The starting design was a nanobody modelled against a bacterial HipA N-terminal subdomain 1 domain-containing protein. It sat across the target's strands and C-terminal tail, using all three CDR loops and part of its framework. The labels given here come from interface scores computed on predicted structures, and no affinity was measured.

Target sequence: MKQAGIFVNDVFCGILTEDEEGFHFAYDKSYLERKDAAPVSPTMPLTQRQYDKEMMFPVFDGLIPEGWLLDIASSSWKINPRDRMSLLMACCKDCIGNISVKPMSHE

Starting nanobody: EVQLVESGGGVVQPGGSLRLSCVASRIIVRKNMMAWYRQTPGNQRDWLATIDVYADTNYADSVKGRFTVSRDNAKNTVYLQMNSLRPEDTALYYCRDVIDDYWGQGTLVTVSS

Predicted complex (target, then binder):
Amino acid sequence: MKQAGIFVNDVFCGILTEDEEGFHFAYDKSYLERKDAAPVSPTMPLTQRQYDKEMMFPVFDGLIPEGWLLDIASSSWKINPRDRMSLLMACCKDCIGNISVKPMSHE
Amino acid sequence: EVQLVESGGGVVQPGGSLRLSCVASRIIVRKNMMAWYRQTPGNQRDWLATIDVYADTNYADSVKGRFTVSRDNAKNTVYLQMNSLRPEDTALYYCRDVIDDYWGQGTLVTVSS
């Protein structure tokens, strides 16, 4: 099981989890109460707190570098390119745009 | 079982400072994302600050520049340094182990003239 904290504009937004059943995203309850809260994606509105998919959510998968940049990143960190969760956590601590991904546990 | 014990709350005048402590047992604070929240009566807990496993920090806009989260790995303790306190900072302050979703019982901060 792998988990990452998702931050939107440096505000703690929610938790992304990978387990045997797939990928799960849950908004933090405090985030849902913010008057300035924006959904992490138009397909994941604030009207629903939890989302579940068999594959990585497109909004997070799109943060991972592609092509030549992915090859450099995966070989530098020795991460399987199919392991989208580990790539996301390694590549996206200070990602482009307004979404940041931070690991929640060291081991 | 995980225990988080907050302390350091009290009564302080506006503009004053307090340092809150959160002593953890049965988890290692440097290996977990730790957070501070606060709660006023009739409201849900509001996120204030987070310190991640690399000691990188994030803050809510309402406290940025006034509050600083830190940790002492040797004492297994997380701190919240609160400066330039305002009456609106009056609340019950909670420490949270985010990954395991454990919370302390809270420490009360009252800012009044």

Numbering is sequential along each chain, not by an antibody scheme. In CDR1, Met33 packed on the target's Phe7 and Met104 and formed a backbone hydrogen bond with the latter. In CDR2, Thr50 and Asn58 also lay against Phe7, while Val53 and Tyr54 covered the target around Pro103 and His106. In CDR3, Arg96 formed a salt bridge with the target's Asp28, and Val98 and Ile99 rested on its Met104. Framework residues Tyr37, Gln44 and Trp47 met the target around Val11, Phe12 and the stretch from Asp28 to Glu33. Each round was made on the best design so far, called the parent, and compared with it.

Round 1 changed asparagine 58 to glutamine, and the variant was inferior by the score. Besides packing on the target's Phe7, Asn58 had hydrogen bonded to the backbone of Asp10 and to Lys102. The variant could not be placed with confidence. Glutamine keeps the amide but adds a methylene, which may have carried the group past its partners.

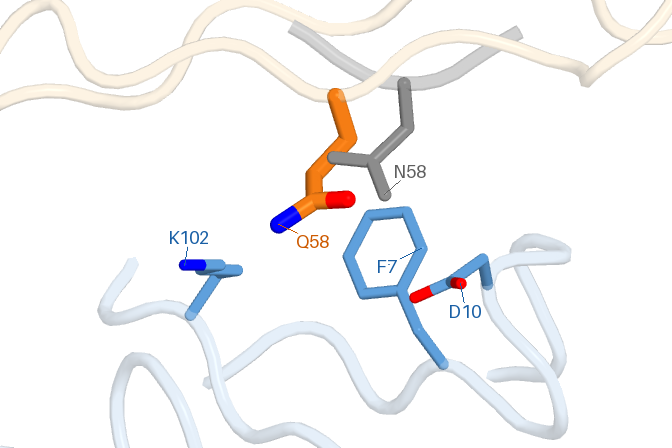
Asparagine 58 (old side chain, gray) to glutamine (new, orange), with target residues Phe7, Asp10 and Lys102 in blue. The close-ups each come from a single predicted structure, whose polar contacts are dashed; the text follows the consensus of the predictions, so the two can differ.

Round 2 combined threonine 50 to aspartate with aspartate 52 to glutamate and scored far below the parent. Thr50 had packed on the target's Phe7, whereas Asp52 only grazed Lys102 and Pro103. No reliable pose emerged. A carboxylate against an aromatic ring was a plausible cause, but this round could not separate the two replacements.

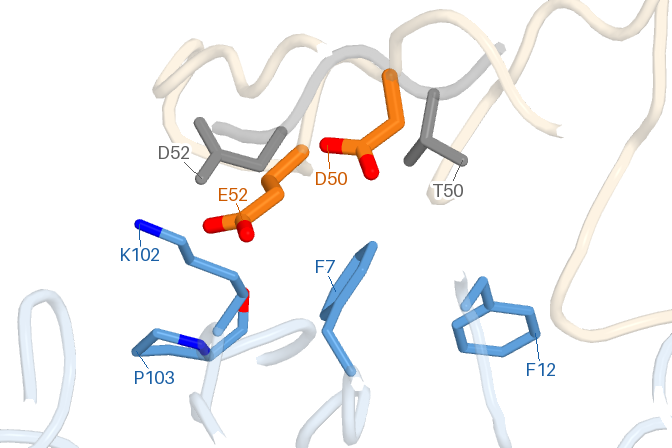
Threonine 50 to aspartate and aspartate 52 to glutamate, with target Phe7, Phe12, Lys102 and Pro103.

In round 3, isoleucine 28 to threonine left the score essentially unchanged. Neither side chain at this CDR1 position held a steady contact with the target, which probably explains the tolerance. The binder's Val98 picked up packing on the target's Ile15, without evident benefit, and the parent was retained.

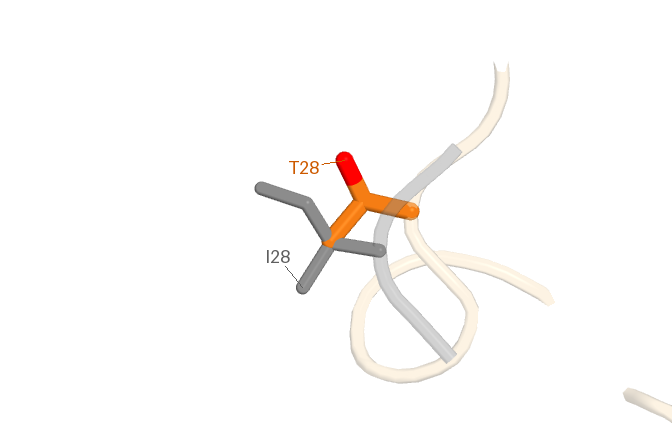
Isoleucine 28 to threonine, with no target residue near enough to draw.

Round 4 made threonine 50 to aspartate alone, and the result was far inferior. Where threonine had rested on the target's Phe7, aspartate gave no dependable pose. This replacement was therefore enough to account for a loss like that of round 2. Threonine offers a methyl group to the ring, while aspartate probably paid to bury a charge there.

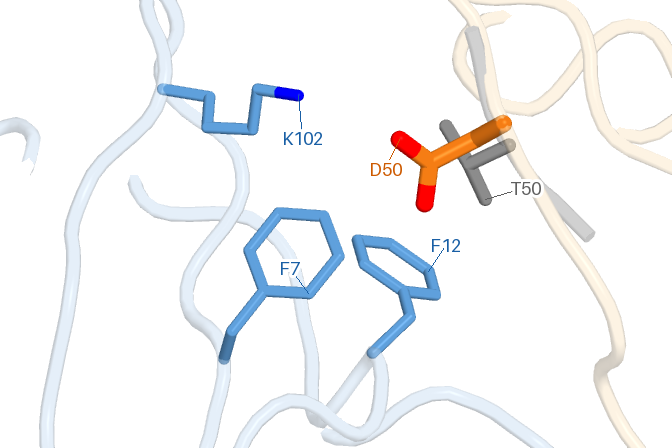
Threonine 50 to aspartate, with target Phe7, Phe12 and Lys102.

Tyrosine 54 to tryptophan, in round 5, scored level with the parent. Tyr54 had packed on the target's Lys93, Pro103 and His106, and tryptophan kept Lys93 and Pro103 but lost His106. Either aromatic ring seemed able to cover the proline, and the larger one was not carried forward.

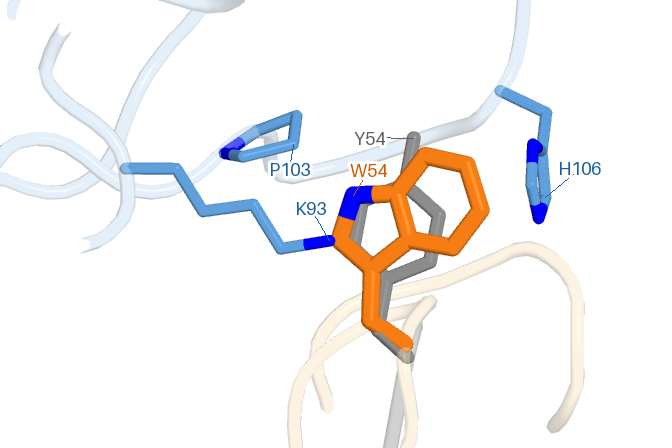
Tyrosine 54 to tryptophan, with target Lys93, Pro103 and His106.

Round 6 changed asparagine 58 to aspartate, which was markedly inferior by the score and left the pose uncertain. Aspartate has nearly the shape of asparagine but cannot donate a hydrogen bond. Although its charge might have suited the target's Lys102, it presumably could not keep the bond to the Asp10 backbone, and it would have brought a negative charge near an acidic residue.

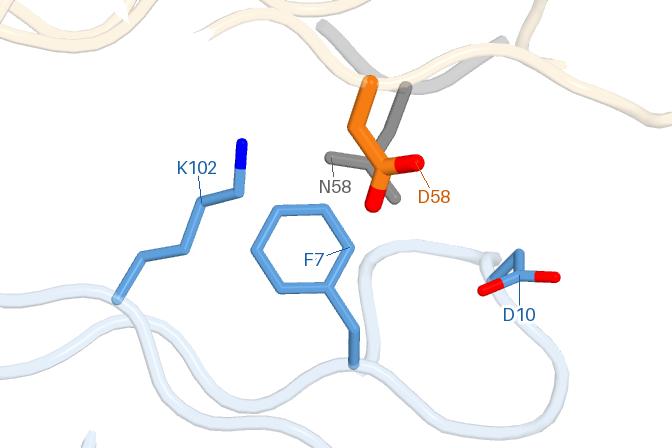
Asparagine 58 to aspartate, with target Phe7, Asp10 and Lys102.

Round 7 paired tyrosine 54 to glycine with tyrosine 59 to leucine, giving an inferior score. Tyr54 had covered the target's Lys93, Pro103 and His106, while Tyr59 only brushed Asp10. The variant had no confident placement. Glycine removes the ring and loosens the backbone, making it the likelier cause, although neither replacement was tested alone.

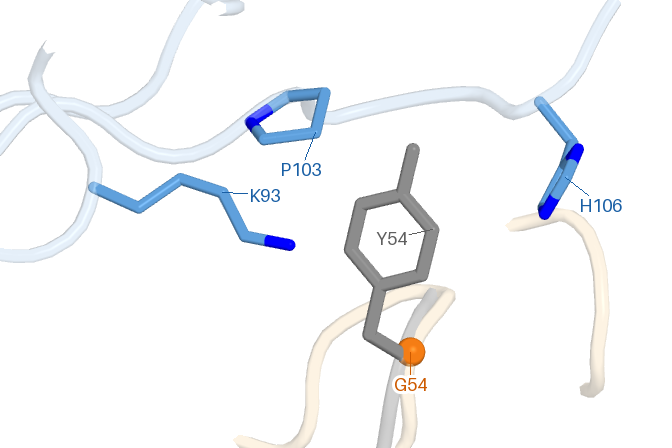
Tyrosine 54 to glycine, with the variant laid onto the earlier design's pose beside target Lys93, Pro103 and His106.

In round 8, lysine 31 to aspartate together with aspartate 56 to glutamate made no real difference to the score. Both original residues had made only glancing contact. Asp31 now hydrogen bonded to the target's His106, and the longer Glu56 formed salt bridges with Lys93 and Lys102 but also approached the target's Asp94. That repulsion, or the cost of taking charged groups out of water, may have offset the gains. Neither replacement was kept.

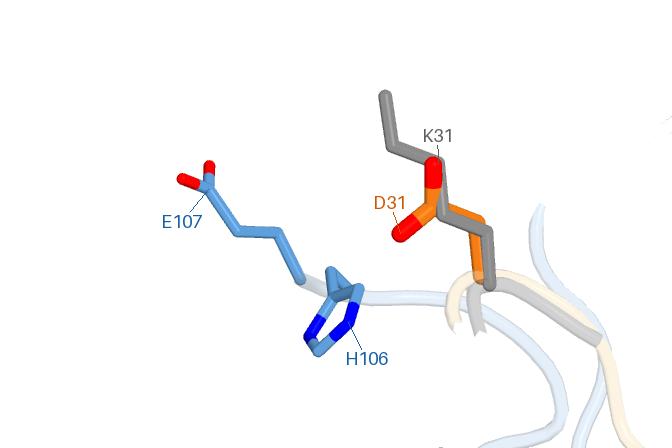
Lysine 31 to aspartate, with target His106 and Glu107.

Round 9 changed asparagine 32 to valine, and the variant was superior by the score. Both residues only skimmed the target's Met104, so the contacts did not explain the gain. An effect on the shape of CDR1 next to the binder's Met33 was one possibility. The Val32 design became the parent.

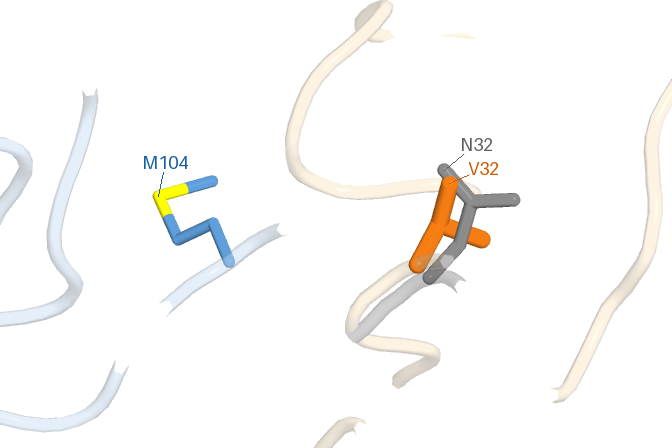
Asparagine 32 to valine, with target Met104.

Asparagine 58 to serine, in round 10, proved far inferior. Again no trustworthy pose was obtained. Serine can hydrogen bond, but it was probably too short to link the target's Asp10 backbone and Lys102 while touching Phe7. Together with glutamine and aspartate, it suggested that this site needed both the reach and the amide of asparagine.

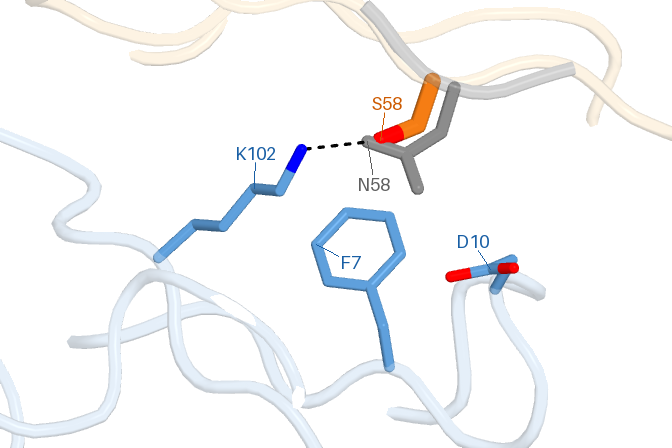
Asparagine 58 to serine, with target Phe7, Asp10 and Lys102.

Round 11 joined valine 32 to histidine with valine 98 to leucine, and the pair was superior to the parent. His32, like valine, hardly met the target's Met104. Val98 had packed on the target's Phe12, Ile15 and Met104, whereas Leu98 kept only Phe12. Elsewhere, the binder's Met33 gained packing on Lys102 and its Ile99 lost Gln3. These shifts offered no clear explanation, and neither replacement could be credited alone. Both were carried forward.

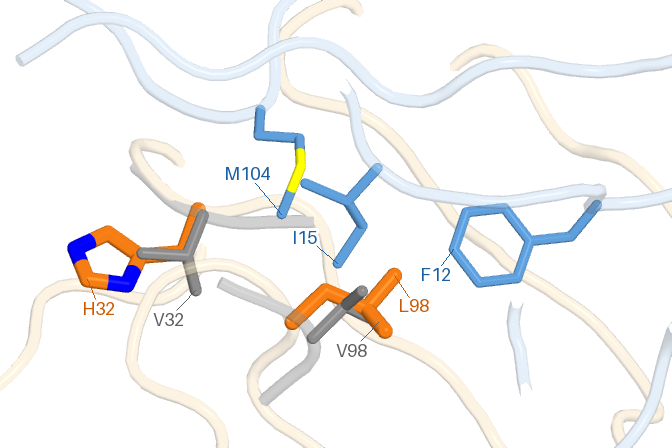
Valine 32 to histidine and valine 98 to leucine, with target Phe12, Ile15 and Met104.

In round 12, tyrosine 54 to serine with asparagine 58 to aspartate was much inferior by the score. Serine removed the ring that had lain on the target's Pro103 and His106, aspartate removed the amide that had bonded to Asp10 and Lys102, and the pose was unresolved. Since Asp58 alone had already caused a large loss, little could be inferred about Ser54.

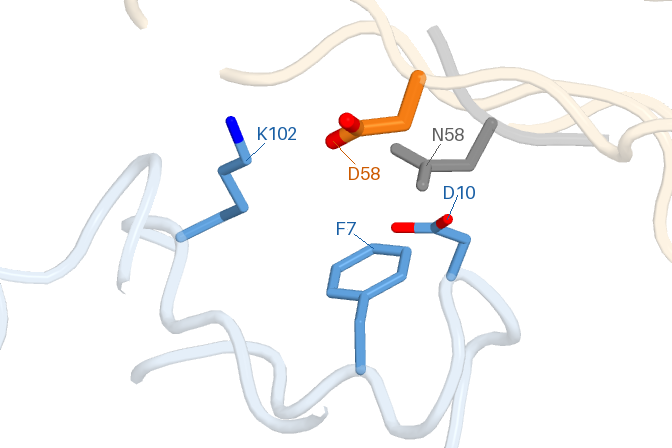
Asparagine 58 to aspartate, with target Phe7, Asp10 and Lys102.

Round 13 changed valine 53 to leucine and yielded an inferior design. In this parent, Val53 packed on the target's Ser105 and His106. Leucine extended that contact to Pro103 and Met104, but the binder's Tyr54 lost its own packing on Pro103. The longer side chain may have crowded out its neighbour, so that touching more of the tail did not mean fitting it better.

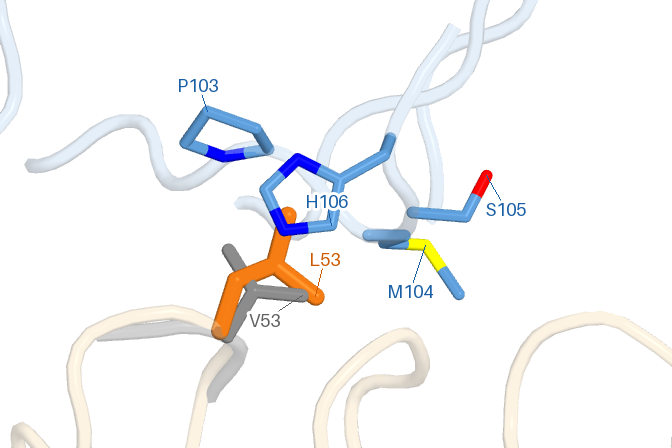
Valine 53 to leucine, with target Pro103, Met104, Ser105 and His106.

Round 14 combined methionine 33 to tryptophan with asparagine 58 to histidine, and the score judged it far inferior. Met33 had fitted among the target's Phe7, Lys102 and Met104, and Asn58 had linked Asp10 and Lys102. The variant yielded no credible pose. A rigid indole may have been too bulky for the space methionine filled, but every earlier replacement of Asn58 had also lowered the score, so the cause remained ambiguous.

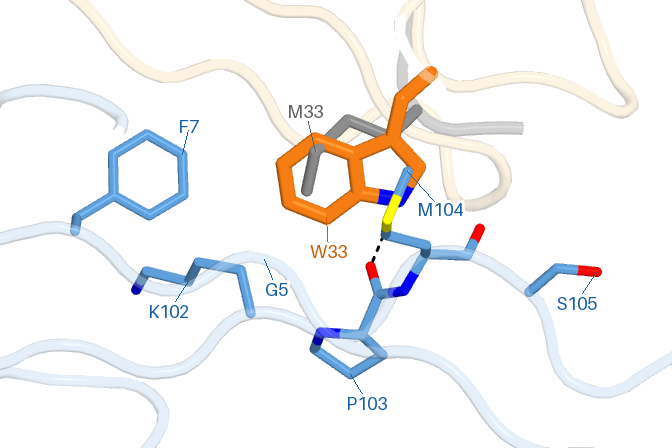
Methionine 33 to tryptophan, with target Gly5, Phe7, Lys102, Pro103, Met104 and Ser105.

With isoleucine 99 to asparagine, round 15 gave a design far superior by the score. Ile99 had simply packed on the target's Met104 and Ser105. Asn99 still lay against Met104, but also hydrogen bonded to that residue's backbone and, through its own backbone, to Gln3. The binder's Lys31 and Met33 lost their backbone bonds to His106 and Met104, respectively, while its Arg30 gained one to His106. Met33 also reached the target's Gly5, and Val53 its Pro103. The amide probably satisfied a backbone group that isoleucine's side chain could not, settling the tail in a different arrangement. This design became the parent.

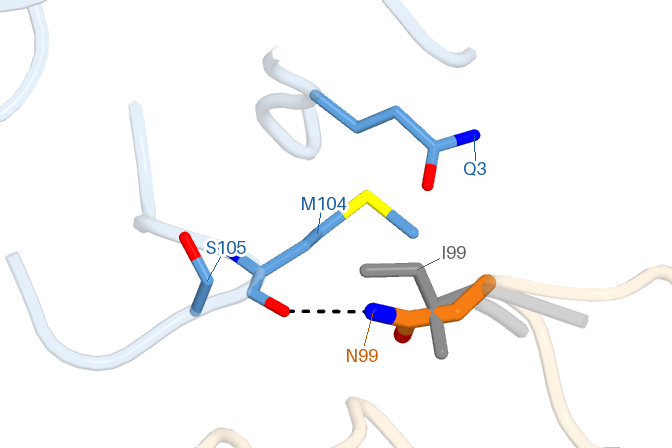
Isoleucine 99 to asparagine, with target Gln3, Met104 and Ser105.

Round 16 paired threonine 57 to glutamine with asparagine 99 to isoleucine and was far inferior. Thr57 had only grazed the target's Lys102, and Gln57 made no lasting contact. Ile99 returned to packing on Met104 and Ser105 without the hydrogen bonds of asparagine. The binder's Lys31 and Met33 regained their backbone bonds, and Arg30 lost its own. This near reversal of round 15 pointed to position 99 as the main cause, though a contribution from Gln57 could not be excluded.

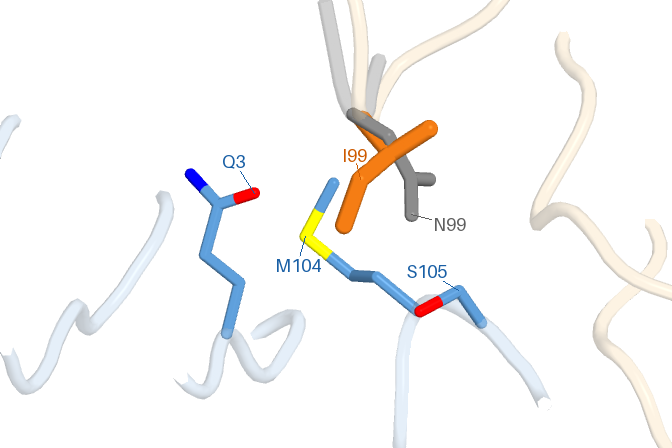
Asparagine 99 to isoleucine, with target Gln3, Met104 and Ser105.

In round 17, arginine 96 to serine scored on a par with the parent. The salt bridge to the target's Asp28 disappeared, and serine found no steady partner. The ion pair apparently added little, perhaps because the binder's Tyr37 also hydrogen bonded to Asp28. Arg96 was retained.

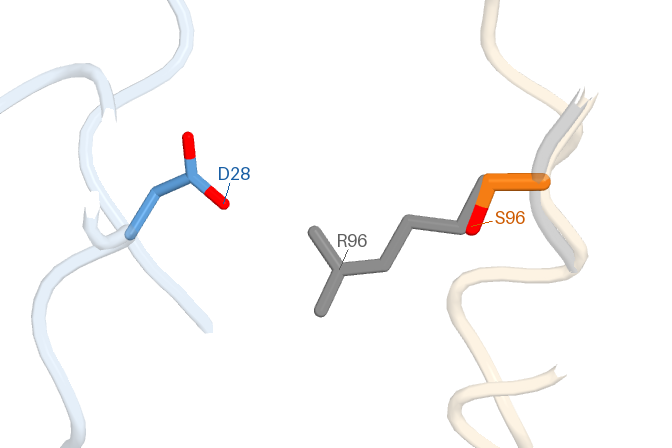
Arginine 96 to serine, with target Asp28.

Round 18 changed aspartate 56 to asparagine, and the score stayed about the same. Both residues made only marginal contact with the target's Lys102, so the charge seemed dispensable. The binder's Val53 and Tyr54 lost their packing on Pro103 without an apparent penalty, and the parent stood.

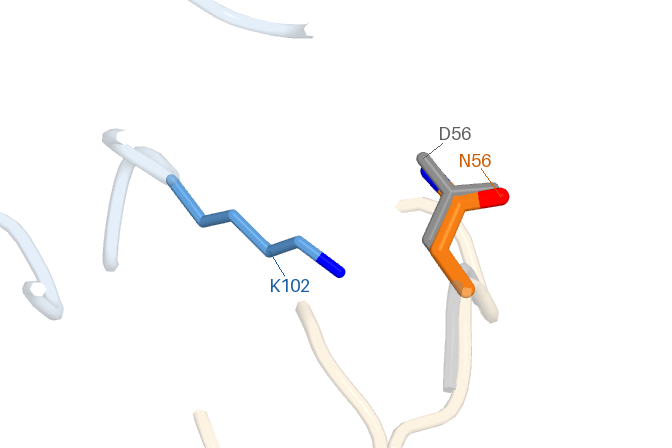
Aspartate 56 to asparagine, with target Lys102.

The best design overall was that of round 15, which differed from the start by His32, Leu98 and Asn99. It was far superior to the starting design by the score, and its interface was predicted with confidence.

Final nanobody: EVQLVESGGGVVQPGGSLRLSCVASRIIVRKHMMAWYRQTPGNQRDWLATIDVYADTNYADSVKGRFTVSRDNAKNTVYLQMNSLRPEDTALYYCRDLNDDYWGQGTLVTVSS

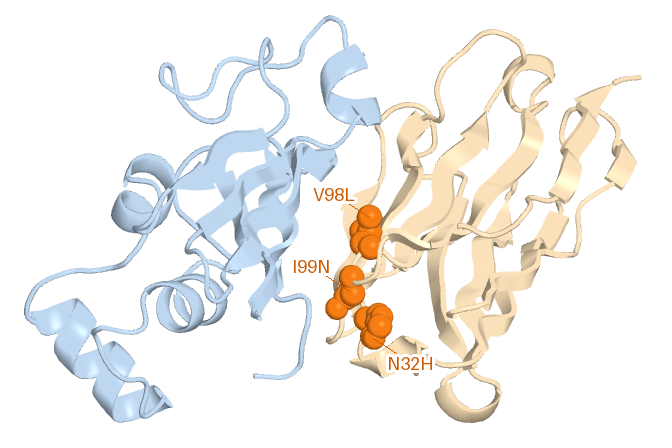
The final complex, with the target in pale blue, the binder in pale orange and the side chains that differ from the start as orange spheres.

Taken together, the predictions favored a binder that paired nonpolar packing on the target's strands with precisely placed amides against its backbone. Asparagine was preferred at binder position 58, between the target's Asp10 and Lys102, and at position 99, beside Gln3 and Met104. The target's Phe7 was covered by the binder's uncharged Thr50 and flexible Met33, and its Phe12 by Trp47 and Leu98. Along the tail, the predictions favored compact valine at binder position 53 and accepted either tyrosine or tryptophan at 54. They disfavored aspartate at 50, any tested substitute for Asn58, leucine at 53 and isoleucine at 99. Shrinking residue 54 or enlarging residue 33 also looked unfavorable, though only in combined replacements. Adding or removing salt bridges, at binder positions 56 and 96, made little predicted difference.